User: The target is a bacterial HicA family toxin from a type II toxin-antitoxin system.

Target sequence: MPLAFRDLKEEVEAEGYSLEMTSKGHYWVITPSGGKLITFAVNHKQNSRGEVFDSYVSKVRKAIREDQRKEELV

Starting nanobody, numbered sequentially along the chain: QVQLVESGGGSVQAGGSLRLSCAASGRTSSLKSMAWFRQAPGKERENVAVIDFLFGETYYAESVKGRFTISRDNAKNTVYLQMNSLKPEDTAVYYCAAAKGIVLVLPPADEYDYWGQGTQVTVSS

In silico complex, binder last:
Amino acid sequence: MPLAFRDLKEEVEAEGYSLEMTSKGHYWVITPSGGKLITFAVNHKQNSRGEVFDSYVSKVRKAIREDQRKEELV
Amino acid sequence: QVQLVESGGGSVQAGGSLRLSCAASGRTSSLKSMAWFRQAPGKERENVAVIDFLFGETYYAESVKGRFTISRDNAKNTVYLQMNSLKPEDTAVYYCAAAKGIVLVLPPADEYDYWGQGTQVTVSS
């Protein structure tokens, strides 16, 4: 089931990451050190509400876990 | 930084095949995705194919699905674009691009950090 963009944003930010919008309504997940981690698309309907498909949500979560794993090894 | 060098461009008759290569050098461990773009005269640069290095997923523009294949040789930091069943409308300058983050789907050019100088592909009827 798709996740609301706002919920994914809160989840990402709770981990210390941030989001930057690209020119076409995509977003970069930005690491705490300022690097680009992963980009994903948002399905915007009307207003500023948006949904993120499950396949993107799972990939964003996996990318964050992999990034955190690398930080632990350093 | 990172340098990208394309090769394999040239002229071919319609129905023919070409294989483009993009060799990455420099700080290549920072790269997480690579892509091919193309630009025909008078048109906007268009994303043709993407491959990500974490999930190994590939994405293609509808105009090339079934005819083009992007692939990666991890040992050589090289990606390829195999172009089969070429048409005159495939004529363009083809550019290799790379990003320091994982790129999903076919995003605009401004999501890529590094660019090659391009290689000409000409398909004659």
């Amino acid at each position: 089931m798709p996740l609301a963009f706002r919920d994914l944003k809160e989840e990402v930010e709770a981990e210390g990451y941030s989001l930057e919008m690209t020119s076409k309504g995509h977003y970069w997940v930005i690491t705490p050190s300022g690097g680009k981690l992963i980009t994903f698309a948002v399905n915007h309907k009307q207003n500023s509400r948006g949904e993120v498909f499950d396949s993107y949500v799972s990939k964003v979560r996996k990318a964050i876990r992999e990034d955190q794993r690398k930080e632990e090894l350093v | 930084q990172v340098q990208l060098v394309e090769s394999g461009g040239g002229s071919v008759q319609a129905g023919g095949s070409l294989r483009l290569s993009c060799a990455a050098s420099g700080r290549t461990s920072s790269l997480k995705s690579m892509a091919w773009f193309r630009q025909a005269p008078g048109k906007e640069r268009e994303n043709v194919a993407v491959i990500d290095f974490l999930f190994g997923e590939t994405y293609y523009a509808e105009s090339v699905k079934g005819r083009f294949t992007i692939s990666r040789d991890n040992a050589k930091n090289t990606v390829y674009l195999q172009m089969n069943s070429l048409k005159p409308e495939d004529t363009a300058v083809y550019y290799c691009a790379a990003a320091k983050g994982i790129v999903l789907v076919l995003p605009p050019a401004d999501e890529y950090d590094y660019w090659g100088q391009g290689t000409q592909v000409t398909v004659s009827s």

Reply: All structures here are computed, and every verdict on binding is a prediction from a modeled interface, not a measurement.

User: The binder's V103, in CDR3, rests against the target's W28 and T39. Rate V103→P: helps, hurts, or neutral?

Reply: It is predicted to hurt. The mutant has no reliable modeled placement, so its contacts are unknown. Proline restricts the backbone and removes an amide hydrogen, which may disturb the neighboring binder residue I102 as it pairs with a target strand.

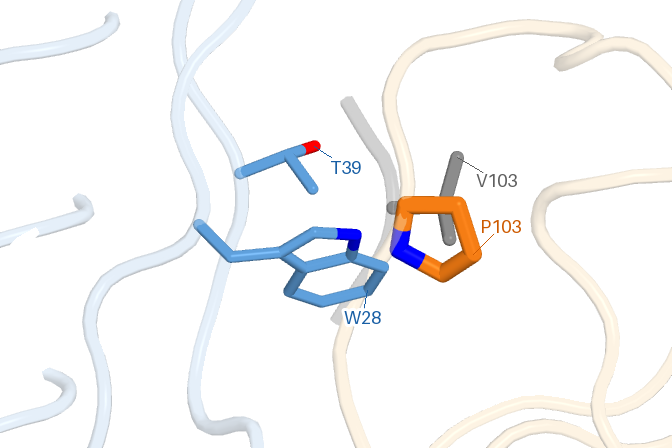
V103→P beside the target's W28 and T39, with the old side chain gray, the new one orange and target residues blue. These views use one predicted model apiece and draw its polar contacts as dashes; a bond that most other predictions lack is treated as absent in the text.

User: V105, also in CDR3, touches the target's H26 and Y56. Does V105→F compromise binding relative to the incumbent?

Reply: No, it's a predicted improvement, and this mutant becomes the incumbent. F105 keeps Y56, though not H26 in this model. An aromatic ring probably offers the tyrosine a broader surface than valine does.

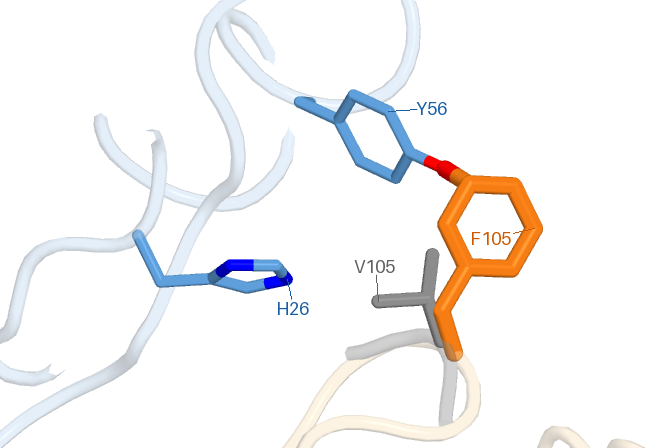
V105→F with the target's H26 and Y56.

User: CDR3's L104 sits among the target's I38, Y56 and K59. Could you estimate whether L104→F strengthens, weakens or preserves binding?

Reply: It weakens it greatly, by this estimate. F104 touches the same residues, and the binder's E111 even gains a hydrogen bond to the target's T39, so the contacts don't explain the drop. A rigid ring may fit this space poorly.

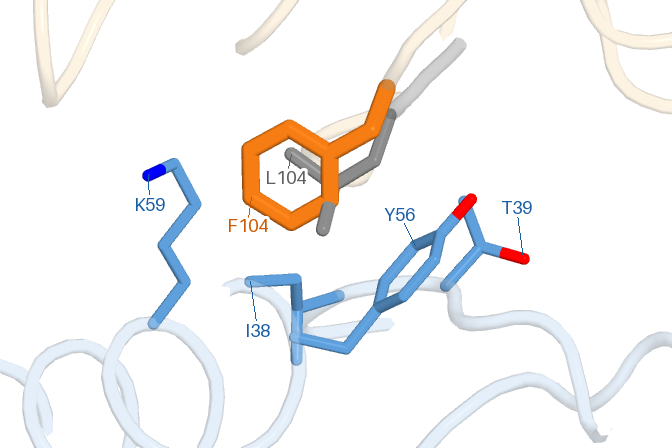
L104→F amid the target's I38, T39, Y56 and K59.

User: I102 in CDR3 forms backbone-to-backbone hydrogen bonds with the target's L37 and T39, and leans on I38. Rate I102→L: helps, hurts, or neutral?

Reply: It hurts, in the prediction. L102 keeps those contacts, but the binder's L54 loses the target's A63. Isoleucine branches at its beta carbon, which favors an extended backbone, so leucine may support the strand pairing less well.

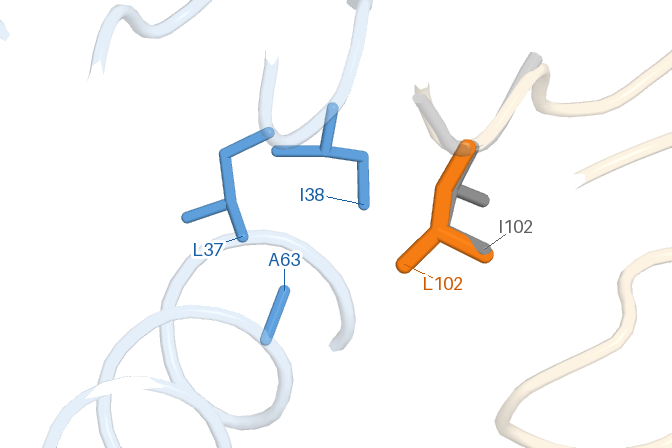
I102→L near the target's L37, I38 and A63.

User: K32, in CDR1, has no stable contact with the target in the incumbent. Does K32→W compromise binding?

Reply: Yes, it is expected to. W32 only grazes the target's K70. The bulky ring finds little to bury itself against, though the contacts give no clear reason for a loss.

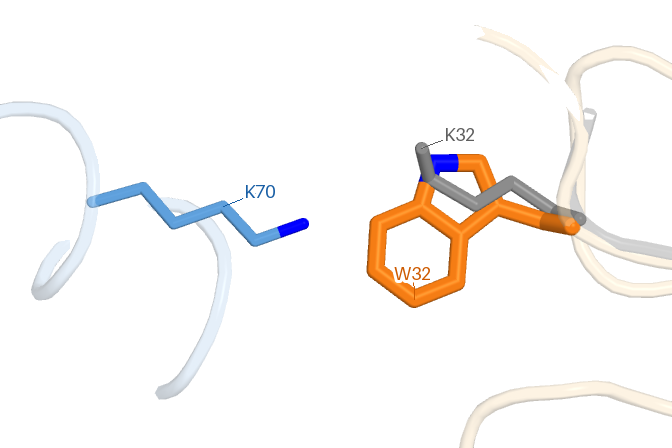
K32→W and the target's K70.

User: F55, in CDR2, lies against K59 and K62 on the target's helix. What is your best estimate for F55→Q: does it strengthen, weaken or preserve binding?

Reply: It weakens it, by this estimate. Q55 keeps K62 but loses K59, and the binder's L54 leaves the target's A63. Lysines have long hydrocarbon stems, which a broad ring probably covers better than a polar amide can.

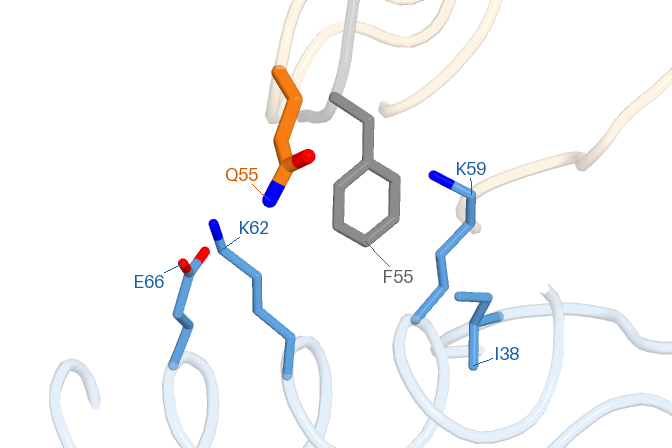
F55→Q beside the target's I38, K59, K62 and E66.

User: Back to the binder's L104, nestled against the target's I38, Y56 and K59. Does L104→Y help, hurt, or make no difference?

Reply: It is predicted to hurt badly. Y104 keeps Y56 and K59 but loses I38, and a hydrogen bond gained between the binder's E111 and the target's T39 doesn't compensate. Both aromatics fare poorly, suggesting a site shaped for a smaller aliphatic side chain.

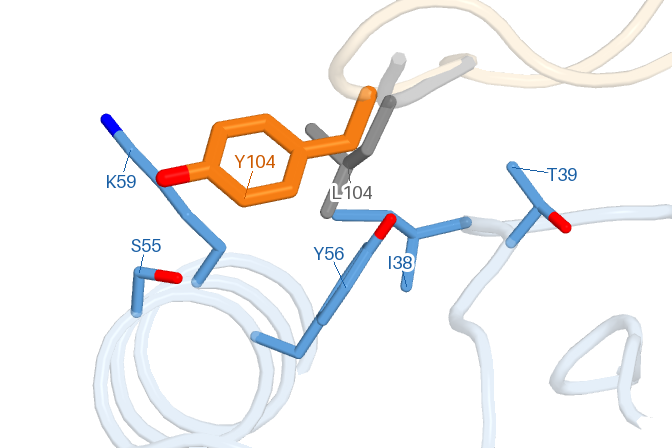
L104→Y among the target's I38, T39, S55, Y56 and K59.

User: D113, in CDR3, forms a salt bridge with the target's K36. Does D113→N compromise binding relative to the incumbent?

Reply: Yes, according to the prediction. N113 makes no lasting contact with the target. Asparagine is nearly the same size as aspartate but neutral, which points to the missing charge as the cause.

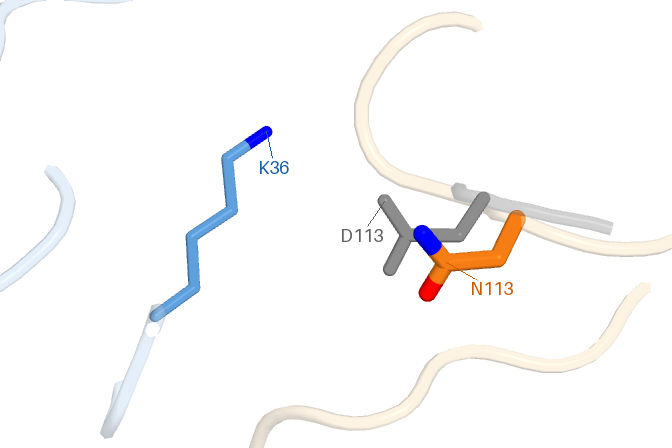
D113→N and the target's K36.

User: Would D113→Q, replacing that same partner of the target's K36, strengthen, weaken or preserve binding?

Reply: The estimate is weaker binding. Q113 merely brushes K36, and the binder's L54 loses the target's A63. Extra reach apparently cannot substitute for a negative charge.

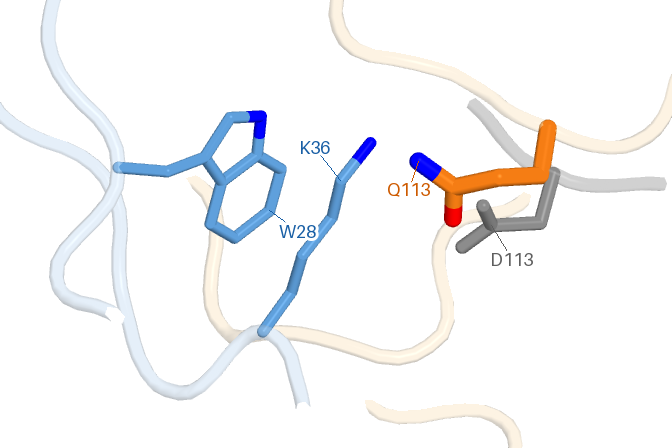
D113→Q with the target's W28 and K36.

User: Rate D113→H, again at the salt bridge to the target's K36: helps, hurts, or neutral?

Reply: It hurts, as modeled. H113 makes only glancing contact with K36. Histidine is mostly uncharged at neutral pH, so like the amides it probably offers the lysine too little attraction.

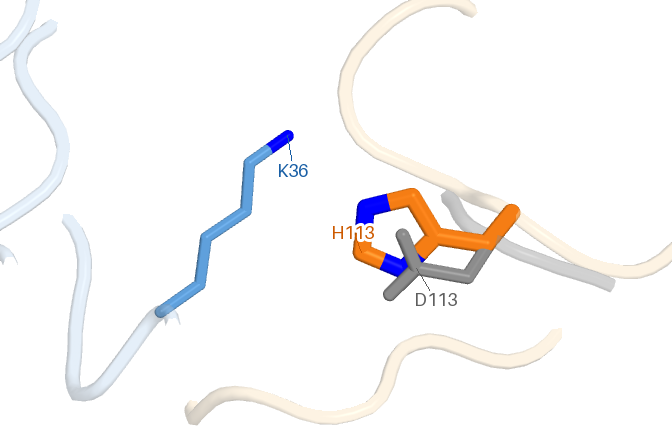
D113→H next to the target's K36.

User: The binder's F55 covers the target's K59 and K62. Does F55→L compromise binding?

Reply: Yes, the prediction says it does. L55 holds K62 but loses K59, just as glutamine does, and the binder's E111 loses a hydrogen bond to the target's W28. Hydrophobicity alone seems insufficient, and spanning both lysines likely takes the ring's breadth.

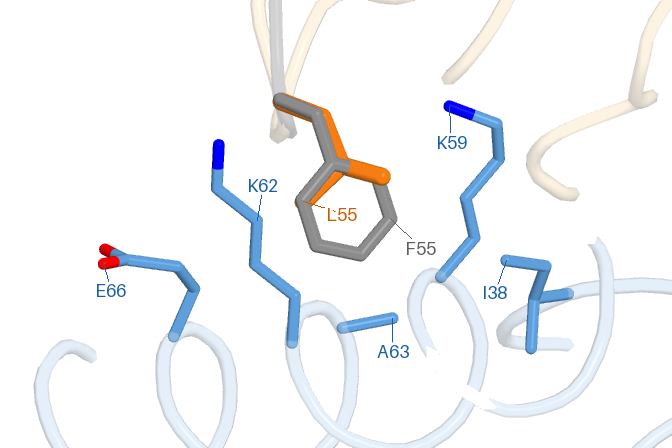
F55→L near the target's I38, K59, K62, A63 and E66, with the old binder laid onto the new pose.

User: Could you estimate whether V103→A strengthens, weakens or preserves binding, given the valine's contacts with the target's W28 and T39?

Reply: It weakens it sharply, by this estimate. A103 loses W28 and scarcely reaches T39, although the binder's E111 gains a hydrogen bond to T39. Valine probably supplies both bulk against the tryptophan and a preference for strand geometry, a combination that alanine and proline lack.

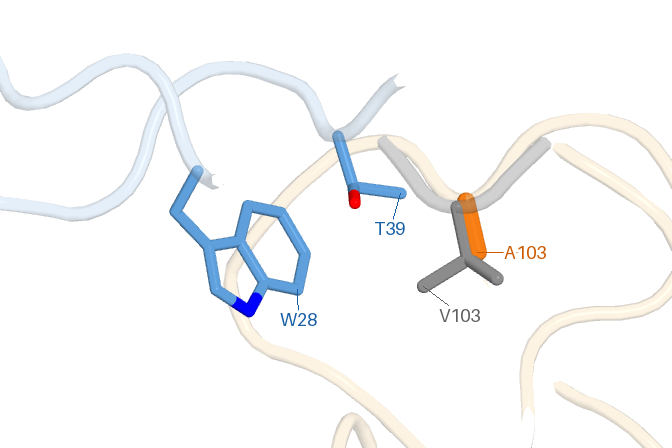
V103→A beside the target's W28 and T39.

User: G101, in CDR3, lightly brushes the target's W28, K36 and L37. Rate G101→L: helps, hurts, or neutral?

Reply: It is predicted to hurt severely. The mutant cannot be placed on the target with confidence. Glycine may be needed because space is tight here, or because the loop adopts backbone angles that other residues resist.

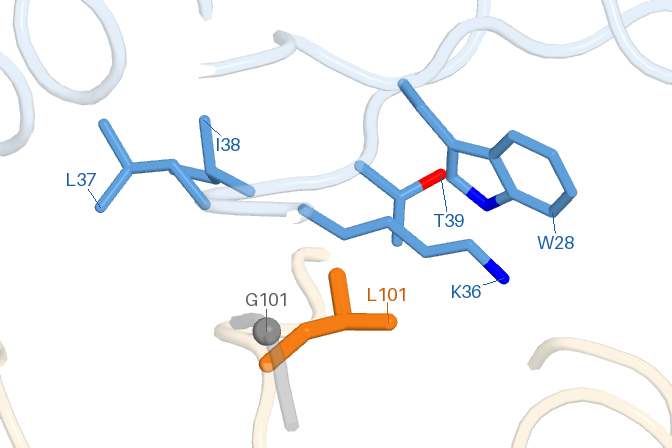
G101→L with the target's W28, K36, L37, I38 and T39.

User: I102 pairs its backbone with the target's L37 and T39 and touches I38. Does I102→V compromise binding relative to the incumbent?

Reply: No, it roughly matches it in the prediction, so the incumbent stays, with I102. V102 retains all those contacts, and the binder's F105 picks up the target's S55. Valine shares the beta branch that leucine lacks, suggesting that branching matters more here than length.

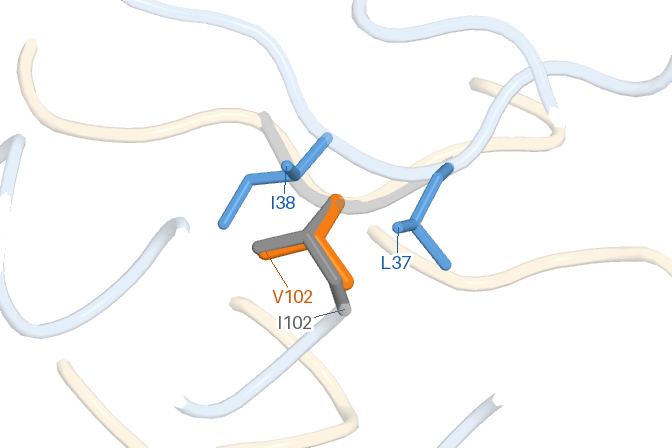
I102→V next to the target's L37 and I38.

User: What is your best estimate for G101→D, where the glycine skims the target's W28, K36 and L37: stronger, weaker or preserved binding?

Reply: Much weaker, by this estimate. Again the model yields no trustworthy arrangement, even with K36 nearby as a possible charge partner. Since hydrophobic and acidic replacements fare alike, the likely problem is having a side chain at all.

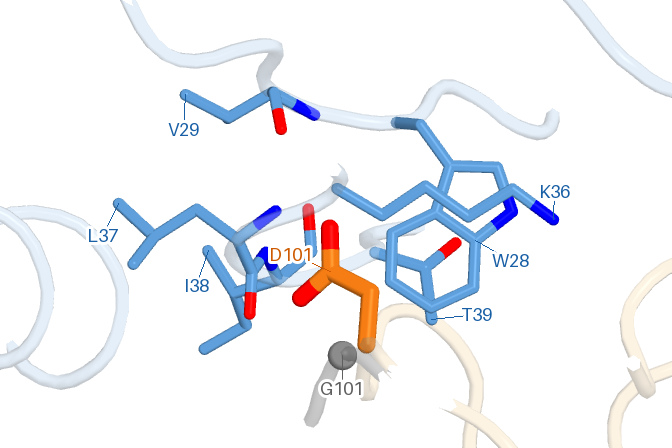
G101→D near the target's W28, K36, L37 and T39, with the mutant laid onto the earlier design's pose.

User: L54, in CDR2, contacts A63 on the target's helix. Rate L54→F: helps, hurts, or neutral?

Reply: It is predicted to help, and the mutant becomes the incumbent, carrying L54→F/V105→F. F54 lies against the target's E66 in place of A63. The larger ring plausibly reaches further along the helix and covers the hydrocarbon part of the glutamate.

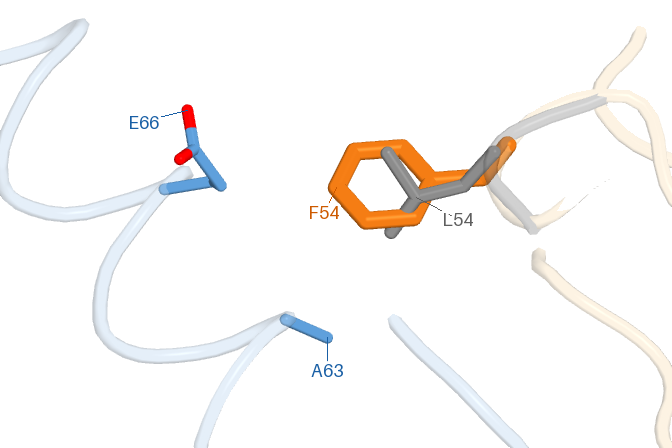
L54→F with the target's A63 and E66.

User: Does I102→Y compromise binding, at the residue that hydrogen-bonds to the target's L37 and T39 and rests on I38?

Reply: Yes, heavily, in the prediction. Y102 keeps the backbone bonds and the I38 contact, so the contacts alone don't account for it. Tyrosine lacks a beta branch, like leucine, and its bulk may add strain.

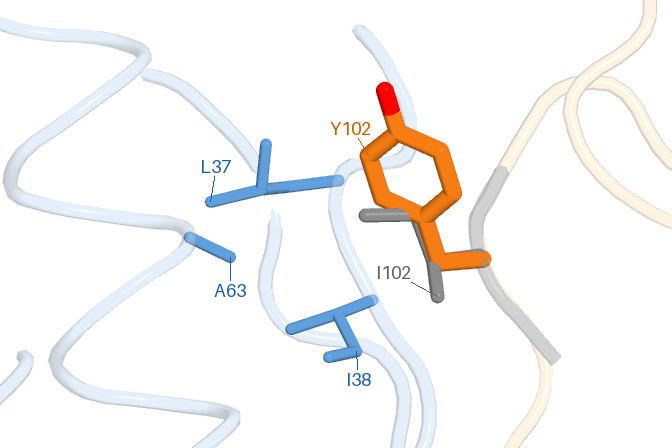
I102→Y near the target's L37, I38 and A63.

User: P107, in CDR3, has only marginal contact with the target's H26. Would you estimate that P107→L strengthens, weakens or preserves binding?

Reply: It strengthens it greatly, by this estimate, making this mutant the incumbent. L107 settles against the target's W28. The binder's I102 adds a backbone hydrogen bond to the target's T39, and F105 reaches H26.

There are apparent costs: the binder's P108 loses H26, E111 loses its hydrogen bond to the target's T22, and D113 loses its salt bridge to K36. The binder's K32 also approaches the like-charged K70. Leucine probably outweighs these by covering the tryptophan and letting the loop resettle once proline's constraint is gone.

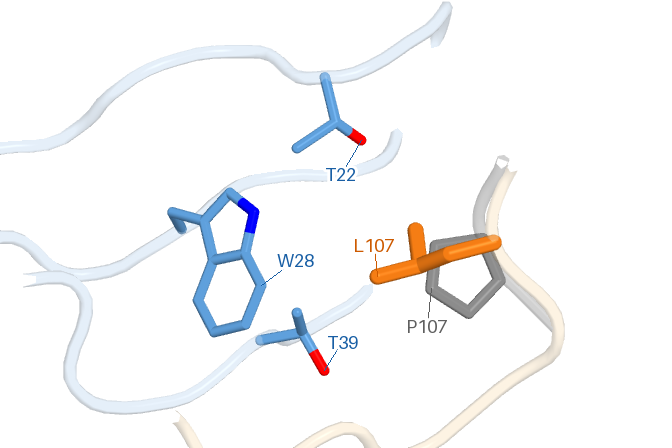
P107→L with the target's T22, W28 and T39, the old binder laid onto the new pose.

User: Which design comes out best overall?

Reply: The one carrying L54→F/V105→F/P107→L. It is predicted to bind far better than the starting nanobody, with a confidently modeled interface.

Its sequence is: QVQLVESGGGSVQAGGSLRLSCAASGRTSSLKSMAWFRQAPGKERENVAVIDFFFGETYYAESVKGRFTISRDNAKNTVYLQMNSLKPEDTAVYYCAAAKGIVLFLLPADEYDYWGQGTQVTVSS

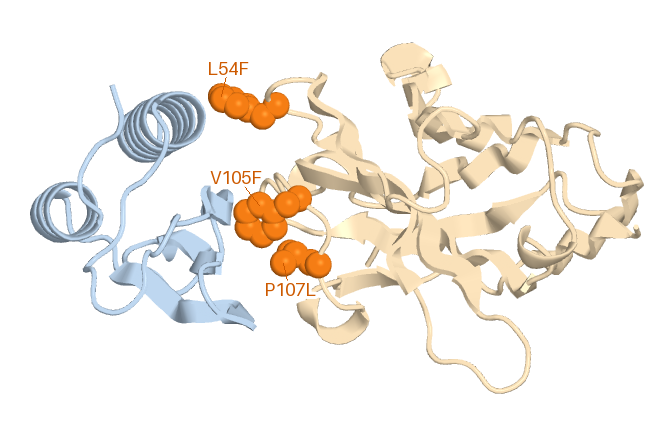
The whole final complex, with the target pale blue, the binder pale orange and the side chains that differ from the start as orange spheres.

User: What does this target want from a binder?

Reply: The predictions favor a CDR3 that pairs its backbone with the target's L37 and T39, surrounded by well-fitted hydrophobic side chains. On the binder, that means glycine at 101, beta-branched isoleucine or valine at 102, valine at 103 and leucine at 107 against the target's W28, and leucine at 104 among I38, Y56 and K59. Phenylalanine suits 105, where it finally touches the target's H26, T39, F40, A41 and Y56.

In CDR2, phenylalanines at 54 and 55 are favored for covering the long side chains of the target's K59, K62 and E66. The binder's E57 also forms a salt bridge with K59, though no mutant tests it. The target's K36 seems to want an acidic partner, supplied by D113 earlier and by E111 in the final model.

The predictions argue against leucine or aspartate at binder position 101, leucine or tyrosine at 102, proline or alanine at 103, aromatics at 104, glutamine or leucine at 55, tryptophan at 32, and neutralizing D113 while it pairs with K36. Added bulk is favored at 54, 105 and 107, while the stretch from 101 to 104 is best kept close to its original shape.